# Substitutions in a nanobody against an archaeal peptidyl-tRNA hydrolase

The target was peptidyl-tRNA hydrolase from Sulfolobus acidocaldarius, an enzyme that frees tRNA from unfinished peptides. The site spanned helices, strands and loops, with hydrophobic patches set among charged and polar residues.

Target sequence: MKMAVLVRTDLDMGKGKIAAQVAHAAVSLVLEIVQKRSKAEWKEWLEMWINQGQPKIVLKVKNLDELLEKYNKALQSGLPATIIQDAGKTQIEPGTITCAGIGPGPEEMIDNITGDLKLL

Starting nanobody: DVQLVESGGGLVQAGGSLRLSCAASGFTFSDYFLYWGRQAPGKGREWVSGINVRGSEKAYASSVKGRFTISRDNAKNTLYLQMNNLKPEDTALYYCAKIELEGFGNSTYWGQGTQVTVSS

Folding the sequences together gives this model.
Amino acid sequence: MKMAVLVRTDLDMGKGKIAAQVAHAAVSLVLEIVQKRSKAEWKEWLEMWINQGQPKIVLKVKNLDELLEKYNKALQSGLPATIIQDAGKTQIEPGTITCAGIGPGPEEMIDNITGDLKLL
Amino acid sequence: DVQLVESGGGLVQAGGSLRLSCAASGFTFSDYFLYWGRQAPGKGREWVSGINVRGSEKAYASSVKGRFTISRDNAKNTLYLQMNNLKPEDTALYYCAKIELEGFGNSTYWGQGTQVTVSS
Repeated sequence: MKMAVLVRTDLDMGKGKIAAQVAHAAVSLVLEIVQKRSKAEWKEWLEMWINQGQPKIVLKVKNLDELLEKYNKALQSGLPATIIQDAGKTQIEPGTITCAGIGPGPEEMIDNITGDLKLL
Repeated sequence: DVQLVESGGGLVQAGGSLRLSCAASGFTFSDYFLYWGRQAPGKGREWVSGINVRGSEKAYASSVKGRFTISRDNAKNTLYLQMNNLKPEDTALYYCAKIELEGFGNSTYWGQGTQVTVSS
């Protein structure tokens, strides 16, 4: 089981901003599965992922097109997925979509969607 | 009550153009990331295009990029999709949607759709 977080590289975000957005995506995914009506399958994957030490990968996407393509493919494949907007500080526009979280889920399903992407 | 009402669909020959509109009410239109999606007969719903709250960032599925243009008029609470160089494979029921990005997870509200039929 793993979780993938996809980060836009066209936004000139600083390391601290990237770290905060990635954390937001991970928390948002877990809270959606635990606190909202979700598939029993997603709850099983979450449990397994936690027991495996919560493995996460952070990957690059080049722009919003690629981010949304991967996000939508994840949902269509039956994976948990979320997009994250920035609240608006300094150099990027408020409401900018900065990253997407996918999973936790089976590694093969995650790799089928994200396997062409490079590590951040 | 949240309402999204699509219009502007119809029958058009291949190579032709249509402009879809989505009239919104029951929520603060300018606060939401907005989408166009479509569903061809016997297929699942696929994403087409998205636009951020201010209209400054637009994204497109690879199948429509260069042919379709998304826009929004926040003063009129209306989302648009300009569709040029239409192809028979663009035949589908077209939906607008809003995506809730506040809090955790994402929930999507879809309209009822407008039919676009492209003849060869």

Every structure and binding outcome here was predicted, not measured. Numbering runs sequentially along each chain and follows no antibody scheme.

## L101→F/G103→Y/F104→Y

In the binder's CDR3, L101 rested on target I83 and Q85, G103 grazed target H24, and F104 lay against target S28, L31, E32, Q35 and K36. The mutant was predicted to stick slightly better than the starting nanobody and was carried forward.

F101 additionally reached target I97, Y103 made a backbone hydrogen bond to target S28, and Y104 retained target L31 and K36. The larger ring at 101 may have helped, though this mutant could not apportion credit.

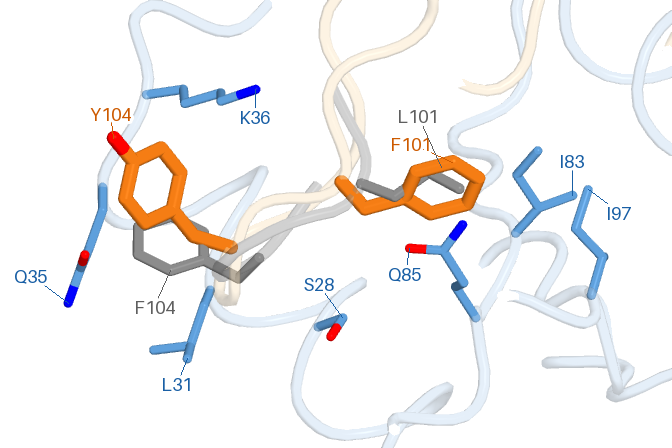
F104→Y and L101→F, with old side chains gray, new ones orange, and target S28, L31, Q35, K36, I83, Q85 and I97 blue. Dashes in these pictures mark polar contacts in a single prediction; the text follows the consensus of the predictions, so the two can differ.

## E57→V/F101→T/E102→Y

Binder E57, in CDR2, formed a salt bridge with target R8, F101 covered the patch around target I83, and E102 paired with target K36. With these substitutions, predicted binding went far down.

No reliable pose emerged. Removing two acids and an aromatic ring plausibly cost both charge pairing and burial.

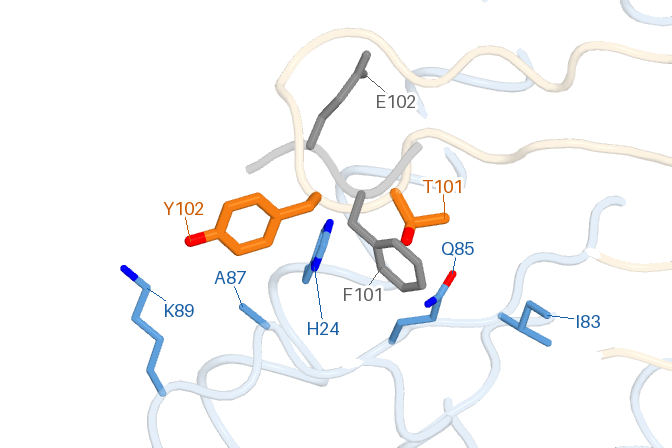
F101→T and E102→Y, with the old binder superposed on the new pose, near target H24, I83, Q85, A87 and K89.

## F33→Y/Y104→F/S107→Y

Binder F33, in CDR1, touched target I97, Y104 leaned on target L31 and K36, and S107 hydrogen-bonded to that lysine. Applied to the best design so far, the substitutions disfavored modelled binding.

Y33 still touched target I97, but F104 shifted toward target Q35, Y107 found no lasting partner, and binder E102 lost its salt bridge. A looser hold on target K36 may have contributed.

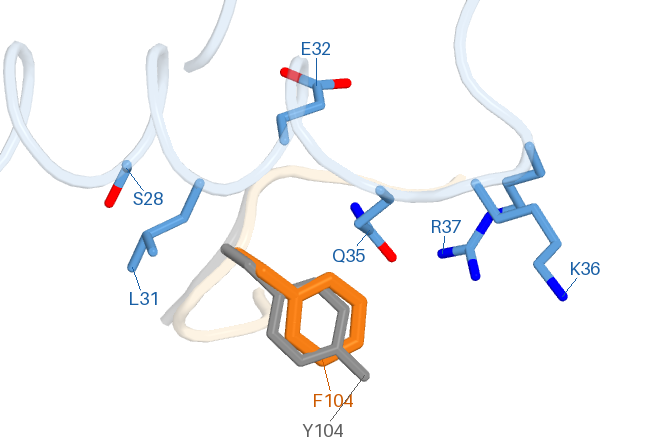
Y104→F beside target S28, L31, E32, Q35, K36 and R37.

## S56→Y/N106→E/S107→I

Binder S56 hydrogen-bonded to target E93, and S107 to target K36. The hydrogen-bond partners of binder N106 included target Y71, T82 and the I83 backbone. This mutant's computed binding was far weaker than that of the best design so far.

E106 kept those partners but sat near target E32, while Y56 and I107 lost the serines' hydrogen bonds. Charge repulsion and lost polar contacts were both plausible causes.

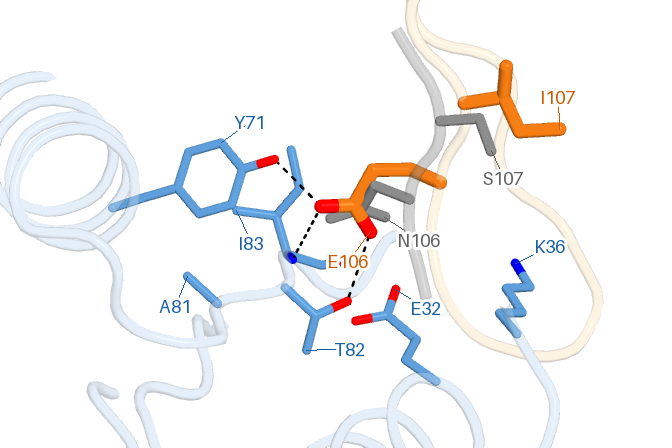
N106→E and S107→I with target E32, K36, Y71, A81, T82 and I83.

## E57→D

Besides pairing with target R8, binder E57 touched target L64 and lay close to the like-charged target D10. Under E57→D, predicted binding was slightly better, and this became the best design so far.

D57 kept the salt bridge without the other two encounters, so the shorter acid may have eased repulsion. Elsewhere, binder F33 reached target L64, and binder W47 and G105 gained hydrogen bonds.

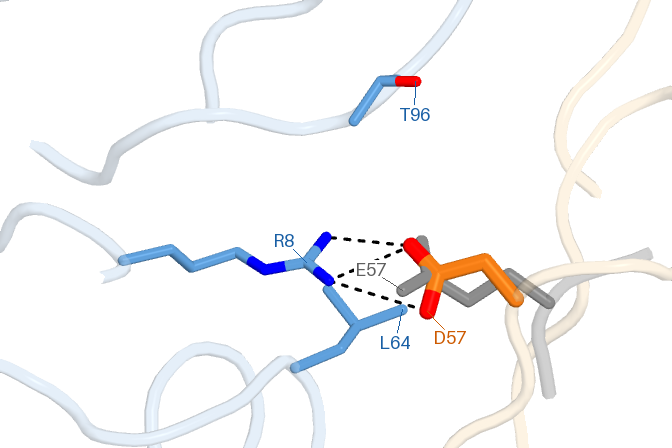
E57→D with target R8, L64 and T96.

## D57→F/K58→H/N106→I

Binder D57 paired with target R8, K58 only brushed target L64 and D65, and N106 held the polar network around target T82. Owing to these substitutions, the complex was predicted to weaken greatly.

The binder could not be placed with confidence. Phenylalanine cannot form a salt bridge, nor isoleucine side-chain hydrogen bonds, so two polar anchors were probably lost together.

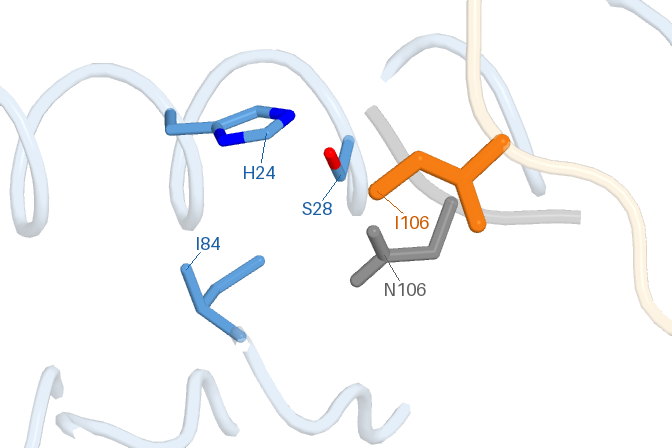
N106→I, with the old binder superposed on the new pose, near target H24, S28 and I84.

## E102→Y

In the best design so far, binder E102 merely grazed target S28. The nanobody bearing E102→Y was expected to stick about equally well, and the substitution was not kept.

Y102 was just as peripheral, which probably explains the tolerance. It also suggests that the earlier E57→V/F101→T/E102→Y mutant suffered mainly from its other substitutions.

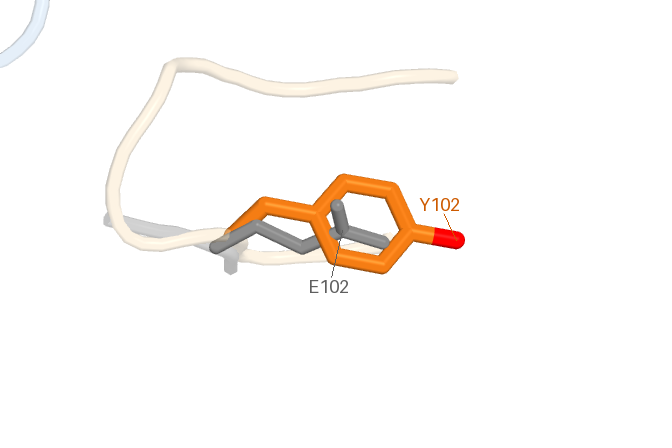
E102→Y, with no target residue near enough to draw.

## V53→P/D57→E/T108→F

Binder V53 skimmed target E93 and P94, D57 paired with target R8, and T108 had no stable contact. With all three replaced, predicted binding went up, and the mutant became the best design so far.

P53 hardly met target G95, E57 returned to its earlier contacts, and F108 settled against target Y71. The new aromatic contact was an attractive explanation, since glutamate at 57 had ranked slightly below aspartate. Proline might also have stiffened CDR2, and neither effect was isolated.

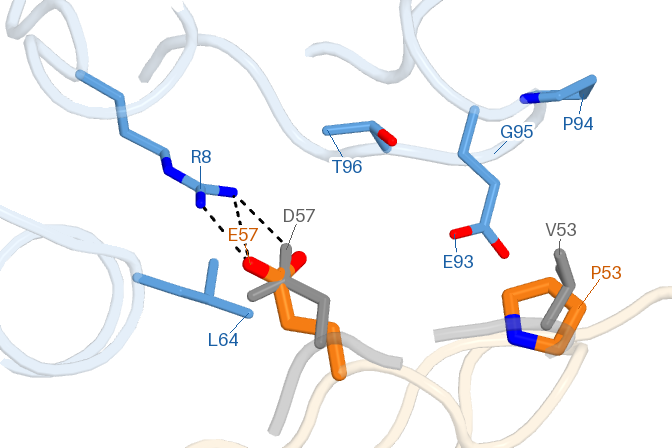
D57→E and V53→P with target R8, L64, E93, P94, G95 and T96.

## S107→W

Binder S107 now made only glancing contact with target K36. Applied to the best design so far, S107→W was roughly neutral for modelled binding and was not retained.

W107 lay against that lysine, but binder Y103 lost a hydrogen bond to target Q35, and binder N106 its packing against target T82. Gains and losses may have cancelled.

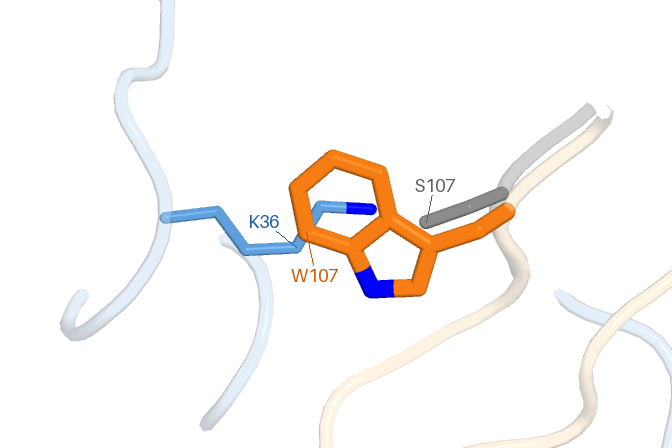
S107→W beside target K36.

## E57→Q

Binder E57 again bridged to target R8, touched target L64 and sat near target D10. The glutamine mutant's predicted binding was weaker than that of the best design so far.

Q57 hydrogen-bonded to target E93 and T96 instead. Because glutamine nearly matches glutamate in size, the result suggests that attraction to the arginine outweighed repulsion from the nearby aspartate.

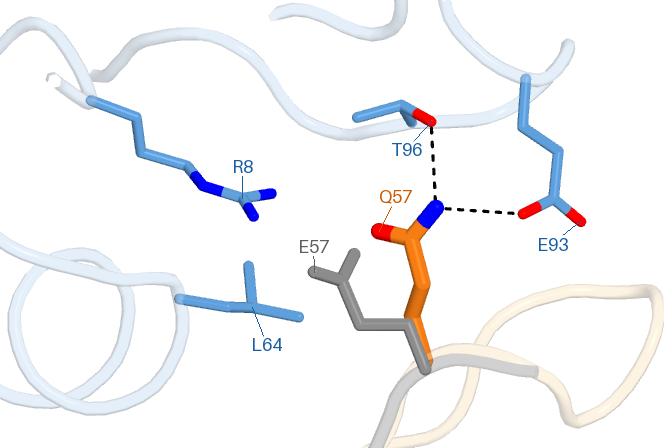
E57→Q with target R8, L64, E93 and T96.

## A59→L

The methyl group of binder A59, in CDR2, sat against L64 and D65 on a target helix. Under A59→L, computed binding was far worse.

There was no trustworthy pose to inspect. Most likely the chains approached too closely here to admit a leucine, however well it might suit target L64 chemically.

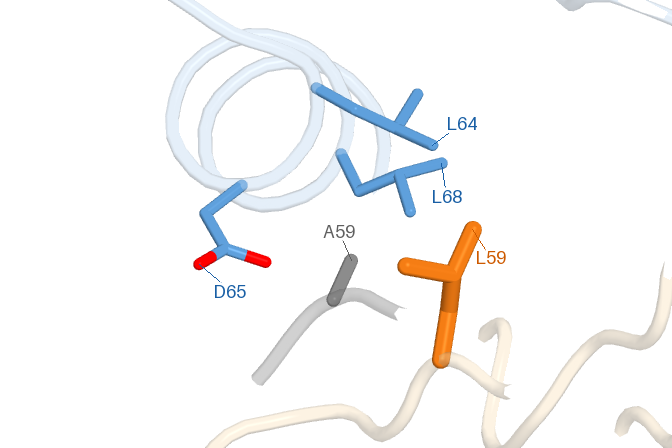
A59→L with target L64, D65 and L68.

## F101→L

Binder F101 covered target I83, Q85 and I97. Owing to the return to leucine, the modelled complex weakened.

L101 kept the first two contacts but fell short of target I97, and binder Y103 let go of target L31 and Q35. This single substitution supported a contribution from the ring, probably through its longer reach.

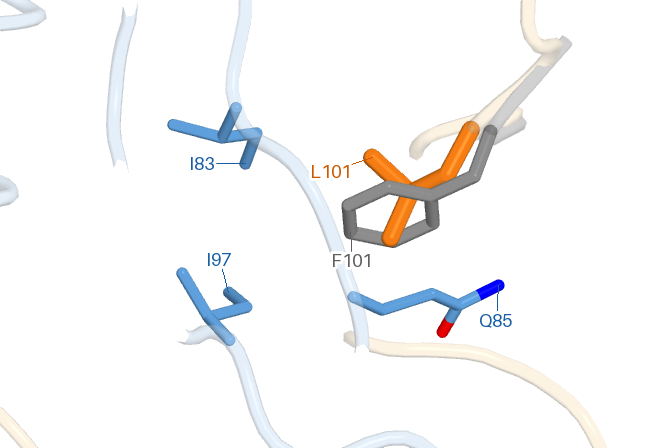
F101→L with target I83, Q85 and I97.

## F33→Y/R54→K/F101→L

Binder F33 nestled among target L64, L68 and I97, R54 scarcely met target E93, and F101 covered target I83, Q85 and I97. The mutant was predicted to stick worse than the best design so far.

Y33 lost target L64, K54 formed a salt bridge with target E93, and L101 this time reached target I97. A hydroxyl may suit the hydrophobic patch poorly, but leucine at 101 was already unfavorable alone. Its contacts here cautioned against explaining that by reach only.

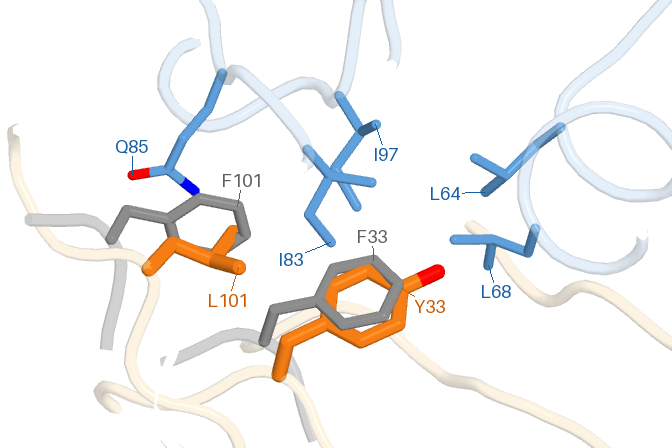
F101→L and F33→Y with target L64, L68, I83, Q85 and I97.

## F33→K/P53→Q/G105→Q

Binder F33 occupied that same hydrophobic patch, P53 grazed target G95, and the G105 backbone hydrogen-bonded to target S28. With these substitutions, expected binding dropped steeply.

No pose was convincing. A charge among aliphatic side chains would be costly, and replacing proline and glycine could have reshaped the loops.

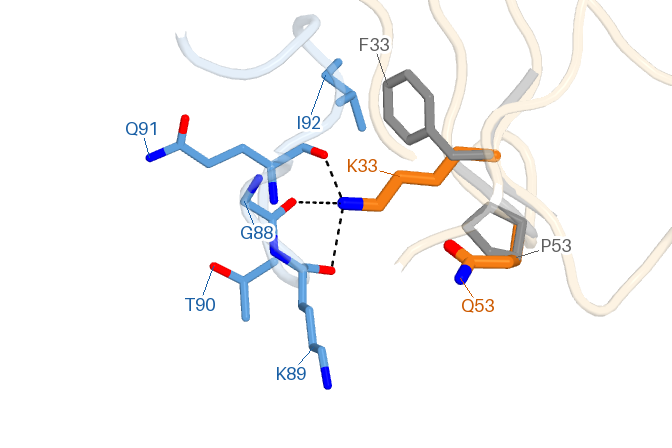
F33→K and P53→Q, with the old binder superposed on the new pose, near target G88, K89, T90, Q91 and I92.

## F33→L/N106→P/S107→E

Binder F33 contacted target L64, L68 and I97, N106 hydrogen-bonded to target K36, Y71, T82 and I83, and S107 brushed target K36. Together, the substitutions disfavored predicted binding.

L33 retained only target I97, and P106 rested on target T82 and I83 without hydrogen bonds. E107 gained a salt bridge with target K36, apparently too little to compensate.

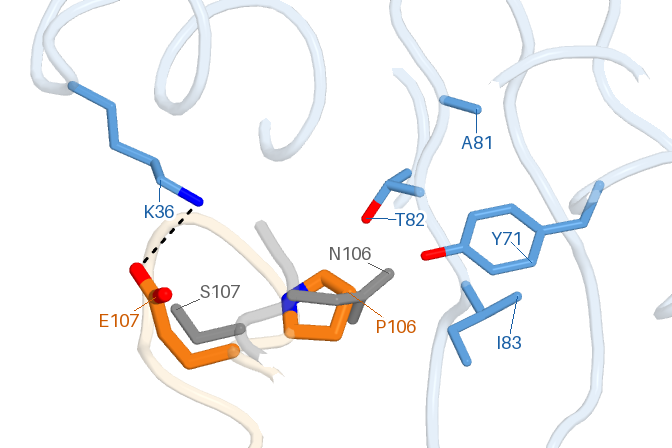
N106→P and S107→E with target K36, Y71, A81, T82 and I83.

## The resulting design and what the target wants

The best design overall carried V53→P/L101→F/G103→Y/F104→Y/T108→F. It had a confidently modelled interface and was predicted to bind far better than the start.

Final sequence: DVQLVESGGGLVQAGGSLRLSCAASGFTFSDYFLYWGRQAPGKGREWVSGINPRGSEKAYASSVKGRFTISRDNAKNTLYLQMNNLKPEDTALYYCAKIEFEYYGNSFYWGQGTQVTVSS

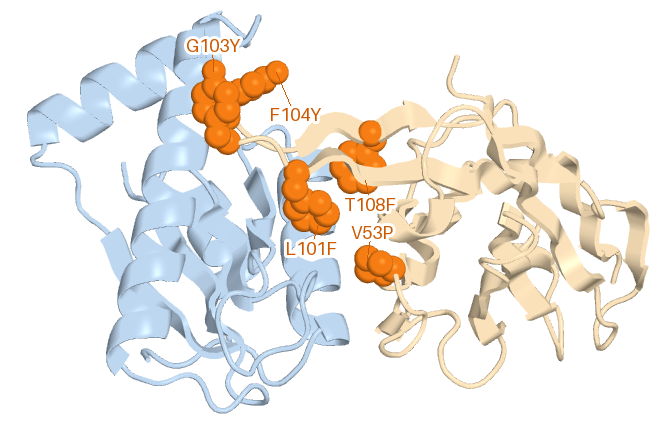
The whole final complex, with the target pale blue, the binder pale orange and side chains that differ from the start as orange spheres.

The predictions favored phenylalanines at binder positions 33 and 101, covering the hydrophobic surface of target L64, L68, I83 and I97. They also favored an acid at binder 57 facing target R8, with aspartate slightly ahead when compared directly, and a small residue at binder 59. Binder N106 appeared to anchor the polar network around target T82, and F108 may have helped against target Y71, although neither was varied alone. Binder Y35, R45, W47, Y60 and K65 met the target's helical face from D65 to Q76 and went untested.

Binder positions 102 and 107 each accepted an aromatic residue without predicted benefit. The predictions argued against bulk at 59, a neutral residue at 57 and a smaller side chain at 101. Less directly, they argued against replacing binder F33 or N106, since every mutant that did so ranked lower, even when it gained a salt bridge elsewhere.